# Nanobody substitutions against a glutaredoxin domain-containing protein from Bdelloidea

Target sequence: MSSSGSGDKASGNSIKDEINQLIKDHKVMVFSKTSLIFFLLYKGPYCTKAKKILGKYKIKDYKVIELDKMKNGDDYQDELGRITDADTVPRVFIDGECIGGGDDTERLEKQGELEKKLKKVNALEE

Starting nanobody, numbered sequentially along the chain: QVQLVESGGGSVQAGGSLRLSCAASGVTSLIYAMGWFRQAPGKQREFVAAISWDSGSTYYADSVKGRFTITRDNAKNTMYLQMDSLKPEDTAVYYCNAVLVYPNGDWKDYWGQGTQVTVSS

Co-folded model of the target and the binder:
């Protein structure tokens, strides 16, 4: 009695394609996590440097996805680790380019380069 | 490489007690919090208890309040779960979760492989 062969439930490329589409569709795309145990212990999500810094700007077309609230969030995080230089959160993208995480965002902000980068790609509301 | 190893699971009759441990090794950054989750067959993994590594503040799911106590030993990078007044409904695989924050402000969480707890009527 054979069962049907392999269960090809989802292509390995479907998560990669969705990530790439999200990065393409939004001027600023942040993949983050809330961490349930942080949320419960501290009565709110861990607020990363990247989200604090980006929140100072009026950014049009800004998306944050919290991976721990997704059914397949761990798979997305693994794929982000293959696409970028780290499997930590957050991963921050501006106009398709990964700028890194919290310290990378802070460095660009302190140098004045974050605002320039956002303006260059027309990500700021007037 | 960070590894979380749970121990202390086993079988016990209802009303009994067990103590779980989770030891973290390979830690090269700061542990900010640890917690216990559990998953019964056919169910989603659910939160049980958490502890802040720095302050020792705790939080418990309503279903275990008053019966379970989470503690930590910072020197050994080990978290414990004392489980008293166990019920058949507590039967599950118990997983350790640790949240590590790196100096650059980025973070990652880690999971252990789980330890089985079985409570018979």
């Amino acid at each position: 009695m054979s069962s049907s062969g392999s269960g090809d439930k989802a292509s390995g490329n479907s998560i990669k394609d969705e990530i790439n589409q999200l990065i393409k569709d939004h001027k600023v795309m942040v993949f983050s996590k809330t961490s349930l145990i942080f949320f419960l212990l501290y009565k709110g999500p861990y607020c990363t440097k990247a989200k604090k810094i980006l929140g100072k700007y009026k950014i049009k077309d800004y998306k944050v996805i919290e991976l721990d609230k997704m059914k397949n969030g761990d798979d997305y995080q693994d794929e982000l680790g293959r696409i970028t230089d780290a499997d930590t959160v957050p991963r921050v993208f501006i106009d398709g380019e990964c700028i890194g995480g919290g310290d990378d965002t802070e460095r660009l902000e302190k140098q004045g380069e974050l605002e320039k980068k956002l303006k260059k790609v027309n990500a700021l509301e007037e | 490489q960070v590894q979380l190893v749970e121990s202390g699971g086993g079988s016990v009759q209802a009303g009994g007690s067990l103590r779980l441990s989770c030891a973290a090794s390979g830690v090269t950054s700061l542990i900010y919090a640890m917690g216990w989750f559990r998953q019964a067959p056919g169910k989603q993994r659910e939160f049980v208890a958490a502890i802040s590594w720095d302050s020792g503040s705790t939080y418990y799911a309503d279903s275990v309040k008053g019966r379970f106590t989470i503690t930590r030993d910072n020197a050994k990078n080990t978290m414990y779960l004392q489980m008293d007044s166990l019920k058949p409904e507590d039967t599950a695989v118990y997983y350790c979760n640790a949240v590590l924050v790196y100096p650059n402000g980025d973070w990652k969480d880690y999971w252990g492989q789980g330890t089985q707890v079985t409570v018979s009527s």

All structures and binding outcomes described here come from calculation, not experiment.

## CDR1 and CDR2 beside the target's L40, L41 and Y42

What happens with Y32F and Y59I, where the binder's Y32 rests on the target's F38 and its Y59 on L40? Predicted affinity is lower. F32 adds the target's Y42 and I59 keeps L40, but the binder's F47 loses I37 and its A50 loses L41. The smaller residue at 59 may unsettle these neighbors.

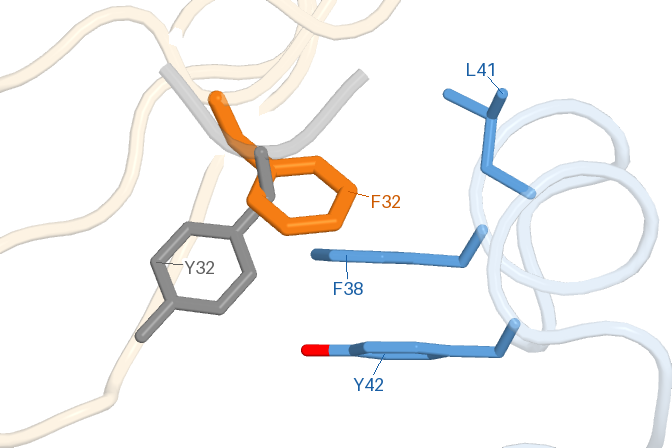
Y32F near the target's F38, L41 and Y42, with the old side chain gray, the new one orange and target residues blue. In every panel, a dashed line is a polar contact in that particular model; some don't hold up in repeat predictions, and the text doesn't count them.

How do S52R and Y59A fare, given that the binder's S52 hydrogen-bonds to the target's Y42 and Y59 covers L40? The calculation disfavors them. R52 lies against the target's L41 without the hydrogen bond, and A59 only grazes L40 and L41. Both a polar link and nonpolar cover are gone, and either could matter.

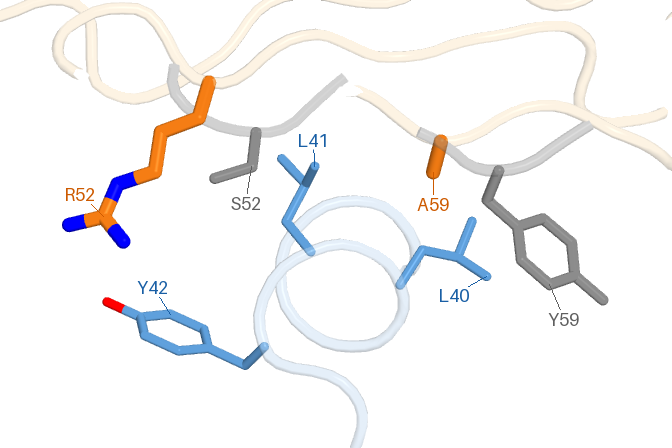
S52R and Y59A beside the target's L40, L41 and Y42.

## CDR3 and its neighbors around the target's F38 and Y46

What if S52N replaces that hydrogen-bonding serine, while V101M and G105S change residues that only brush the target's Y46 and, for G105, D103? The design is inferior by the score. M101 reaches the target's F38 and Y46, and S105 hydrogen-bonds to D103. But N52 loses the Y42 bond, and the binder's D106 loses its hold on V89 and G102, which may outweigh the gains.

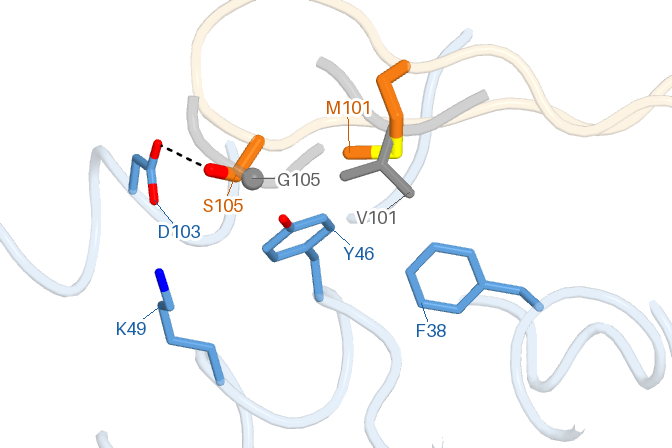
G105S and V101M among the target's F38, Y46, K49 and D103.

Suppose G105S comes instead with Y32F and V99F, whose original residues both touch the target's F38, with V99 also on I37? Predicted affinity is higher, and this becomes the current lead. F99 spreads across the target's S35, I37, F38 and Y46, S105 makes a backbone hydrogen bond with Y46, and F32 makes only light contact. The extra cover and bond may help, though no substitution is isolated.

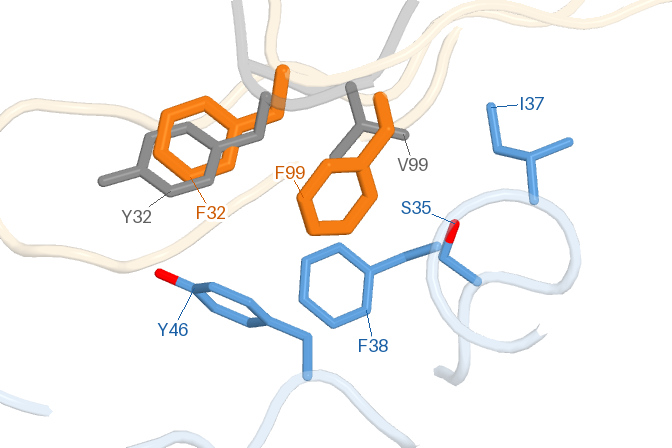
V99F and Y32F with the target's S35, I37, F38 and Y46.

## CDR2 and the CDR3 aspartate facing the target's K33

What do A50V and Y59I do to the current lead, where A50 meets the target's I37 and L41 and Y59 meets L40? They are strongly disfavored by the calculation. Both new residues keep those partners, but the binder's S52 loses its Y42 bond, A33 loses I37 and F99 loses Y46. The pair may shift how the binder sits on the helix.

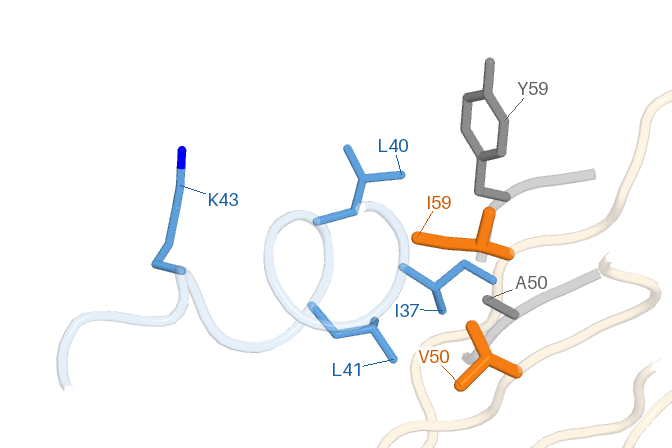
A50V and Y59I beside the target's I37, L40, L41 and K43.

What about G35S, I51A and D109A? The binder's G35 and I51 skim the target's I37 and L41, while D109 forms a salt bridge with K33. The design is far inferior by the score, and no reliable complex emerges. Losing the charge pair is a plausible cause, but the other substitutions could also disturb the fold.

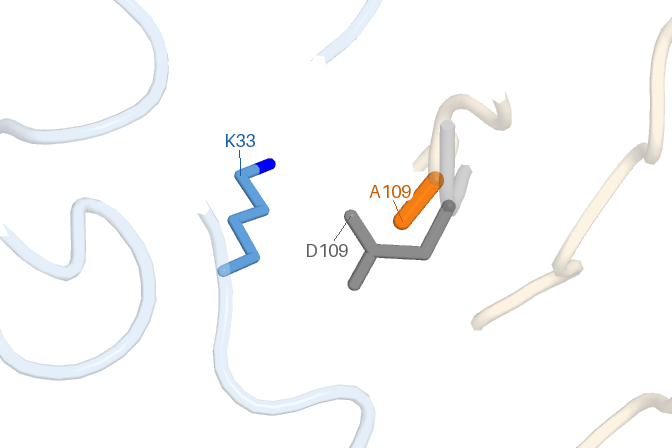
D109A opposite the target's K33.

How does S52N combine with Y59I, at the binder's contacts with the target's Y42 and L40? Predicted affinity is much lower. The binder cannot be placed with confidence, so there are no new contacts to explain the drop.

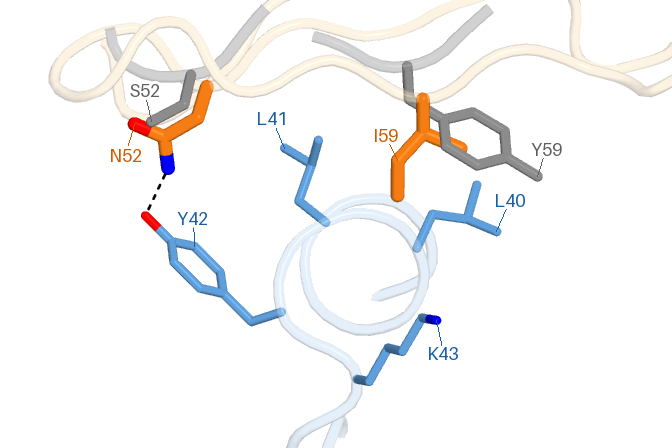
Y59I and S52N near the target's L40, L41, Y42 and K43.

And with larger side chains, S52Q and Y59W, facing the same Y42 and L40? The calculation strongly disfavors these too, and the binding geometry is again uncertain. Since smaller replacements for Y59 also appear in disfavored designs, bulk alone is an unlikely explanation.

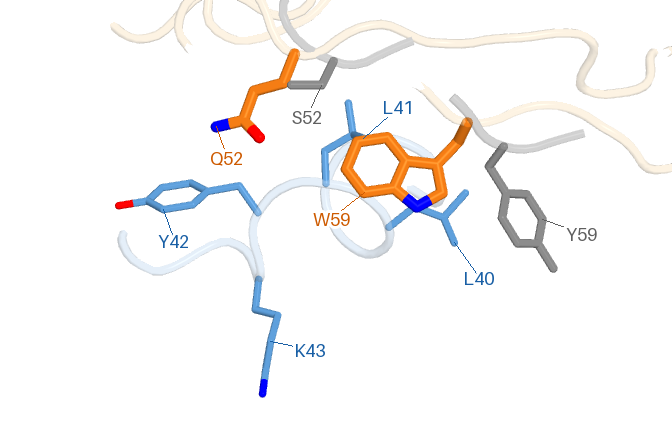
Y59W and S52Q near the target's L40, L41, Y42 and K43.

What follows from S52D and D109Q, which alter the hydrogen bond to the target's Y42 and the salt bridge to its K33? By the score the design is far inferior, with no dependable placement. Glutamine cannot supply the charge that suits a lysine, and aspartate may be costly beside a nonpolar patch, but the effects cannot be separated.

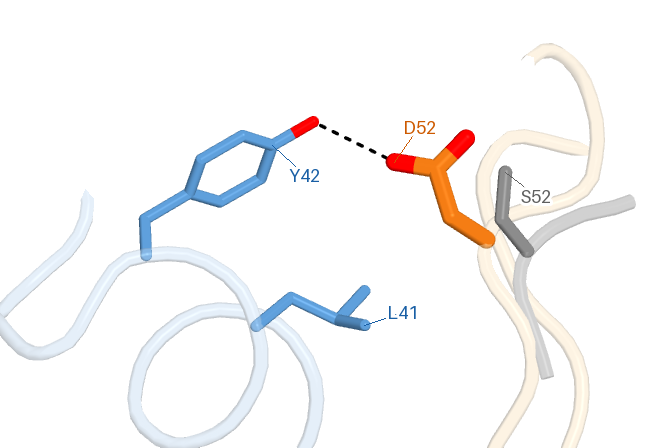
S52D beside the target's L41 and Y42.

## The edges of CDR2 and CDR3

How much do I51R, T58H and P103E matter, when the binder's I51 and T58 only graze the target's L41, and its P103 the target's D103? Predicted affinity falls sharply. The new residues remain marginal contacts, yet S52 loses its Y42 bond. Position 51 usually points into a nanobody's core, so arginine might distort CDR2, and glutamate may repel the target's D103.

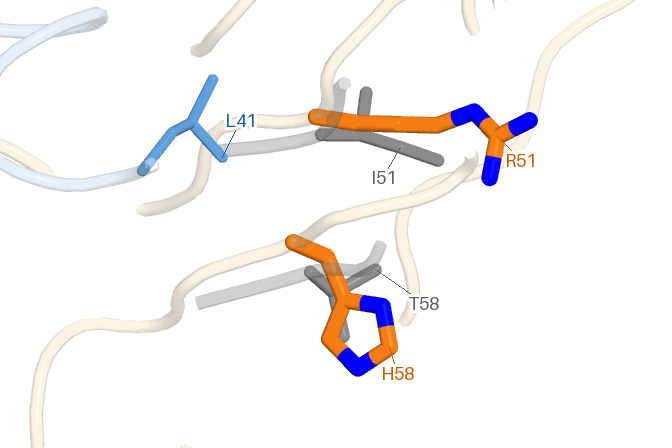
I51R and T58H near the target's L41.

Now take F99V, which replaces the ring lying across the target's S35, I37, F38 and Y46, and P103G, at the light contact with its D103. Which way does this go? The calculation favors it, making it the current lead, with Y32F and G105S retained. V99 keeps only F38, and the binder's D106 loses its salt bridge to R91. Meanwhile, F32 settles onto the target's Y42, N97 onto I37, and N104 makes a backbone hydrogen bond with D103. Glycine may let the loop relax, but the contacts do not clearly explain the gain.

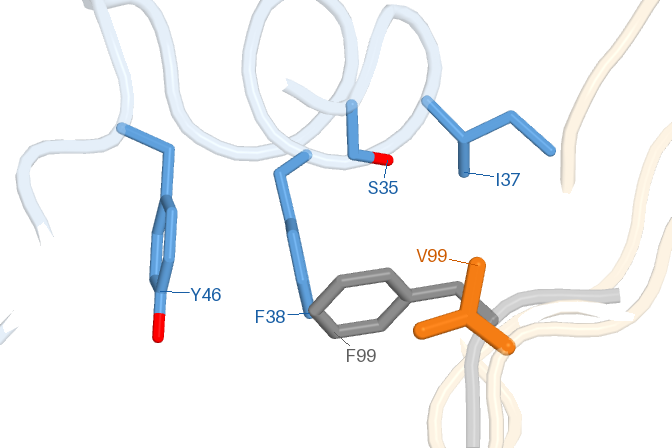
F99V with the target's S35, I37, F38 and Y46.

What comes of Y59F, at the target's L40, together with K108Y, at a lysine that touches the target's T88 and forms a salt bridge with D87? Predicted affinity is lower. F59 keeps L40, and Y108 reaches the target's Q77 and hydrogen-bonds to D78, but the salt bridge is gone. A positive charge probably suits this acidic spot, although the missing hydroxyl at 59 could contribute.

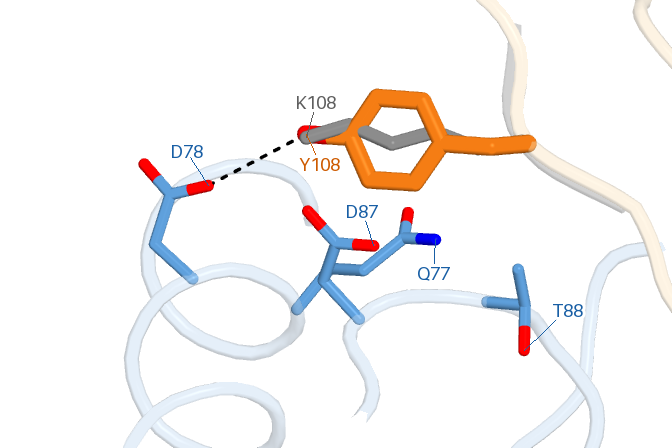
K108Y among the target's Q77, D78, D87 and T88.

What about S52H and S57N, replacing the serine bonded to the target's Y42 and another that skims L41? The design is inferior by the score. H52 only brushes L41 and Y42, and N57 stays marginal. The lost hydrogen bond is the clearest change, suggesting that serine fits this space better.

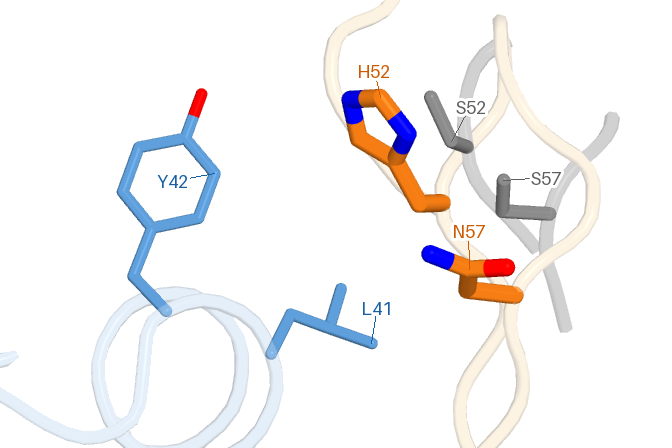
S52H and S57N beside the target's L41 and Y42.

## Binder residues around the target's I37, F38 and L41

How does the design respond to F32P and G35D, where F32 lies on the target's F38 and Y42, and G35 just reaches I37? The calculation disfavors it. P32 keeps both partners and adds a backbone hydrogen bond with Y42, while D35 presses on I37 and the binder's N97 loses that contact. A charge against isoleucine is probably costly, and proline may constrain CDR1.

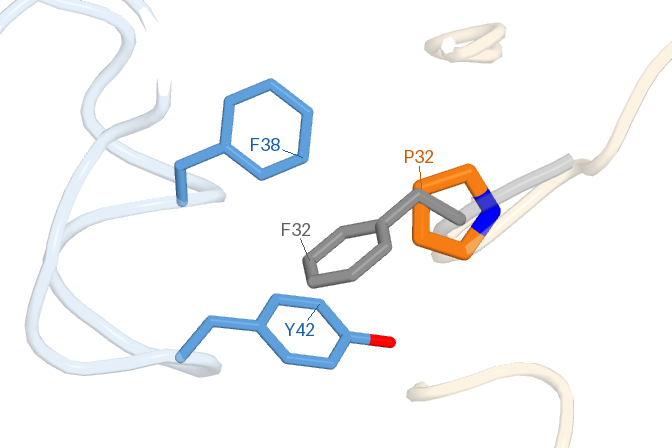
F32P next to the target's F38 and Y42.

What happens with S52L, Y102F and W107L? The binder's S52 bonds to the target's Y42, Y102 touches T88, and W107 nestles among K33, T34, S35, F38, Y46 and V89. Predicted affinity is much lower. L52 finds no lasting partner, while F102 keeps T88. L107 preserves a backbone hydrogen bond with V89 but otherwise rests on just F38 and L41. Leucine probably cannot fill the tryptophan's site, though the change at 52 may share the blame.

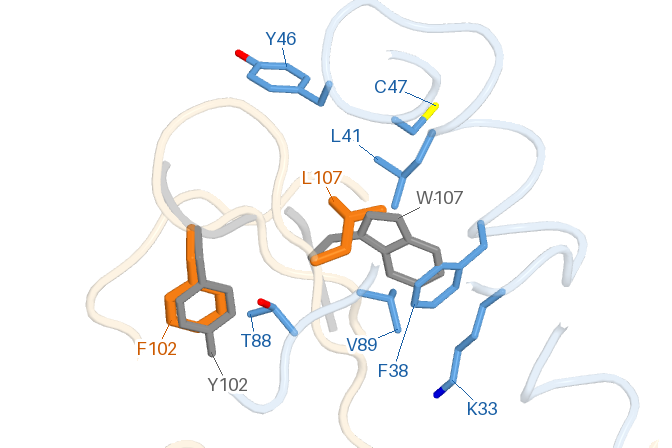
W107L and Y102F with the target's K33, F38, L41, Y46, C47, T88 and V89.

And what of A50V with V101M, where A50 meets the target's I37 and L41, and V101 has no consistent partner? The design is superior by the score and becomes the current lead. V50 keeps both contacts and M101 reaches the target's F38. The binder's F32 and S52 gain L41, and its D106 no longer sits close to the target's like-charged D104. Fuller nonpolar cover may explain the gain. Both substitutions appeared earlier in disfavored designs, so their companions and background seem to matter.

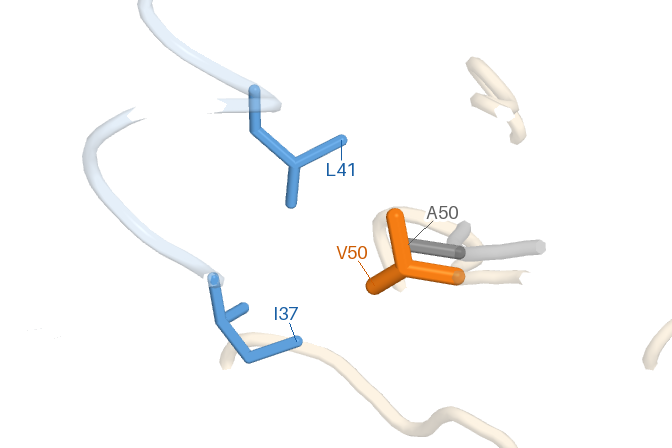
A50V against the target's I37 and L41.

## What this target wants from a binder

The best design overall carries Y32F, A50V, V101M, P103G and G105S. Its modelled interface is confident, and the calculation favors it greatly over the start.

Its sequence: QVQLVESGGGSVQAGGSLRLSCAASGVTSLIFAMGWFRQAPGKQREFVAVISWDSGSTYYADSVKGRFTITRDNAKNTMYLQMDSLKPEDTAVYYCNAVLMYGNSDWKDYWGQGTQVTVSS

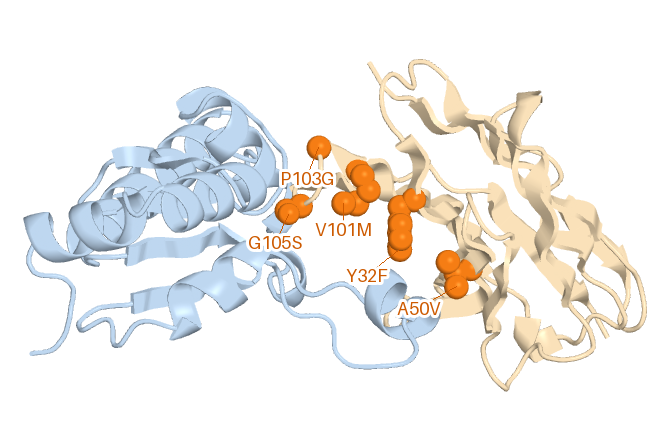
The final complex, with the target pale blue, the binder pale orange and side chains that differ from the start as orange spheres.

The predictions favor nonpolar cover for the target's L36, I37, F38, L40, L41 and Y42, supplied by the binder's F32, F37, F47, V50, Y59, V99 and M101. They also favor keeping serine at 52 and tyrosine at 59. Every design replacing either is disfavored, though always alongside other substitutions. S52 ends up chiefly against L41, so its small size may count as much as its earlier bond to Y42.

In CDR3, the predictions favor a large aromatic at 107, with its backbone bonded to the target's V89, a positive K108 facing D87 and a negative D109 facing K33. Flexible G103 and small, polar S105 accompany hydrogen bonds to the target's D103.

The calculation argues against breaking those salt bridges, shrinking W107, or introducing charges at binder positions 35, 51 and 52. Added contacts alone do not ensure higher predicted affinity, so each gain is best weighed against what its neighbors lose.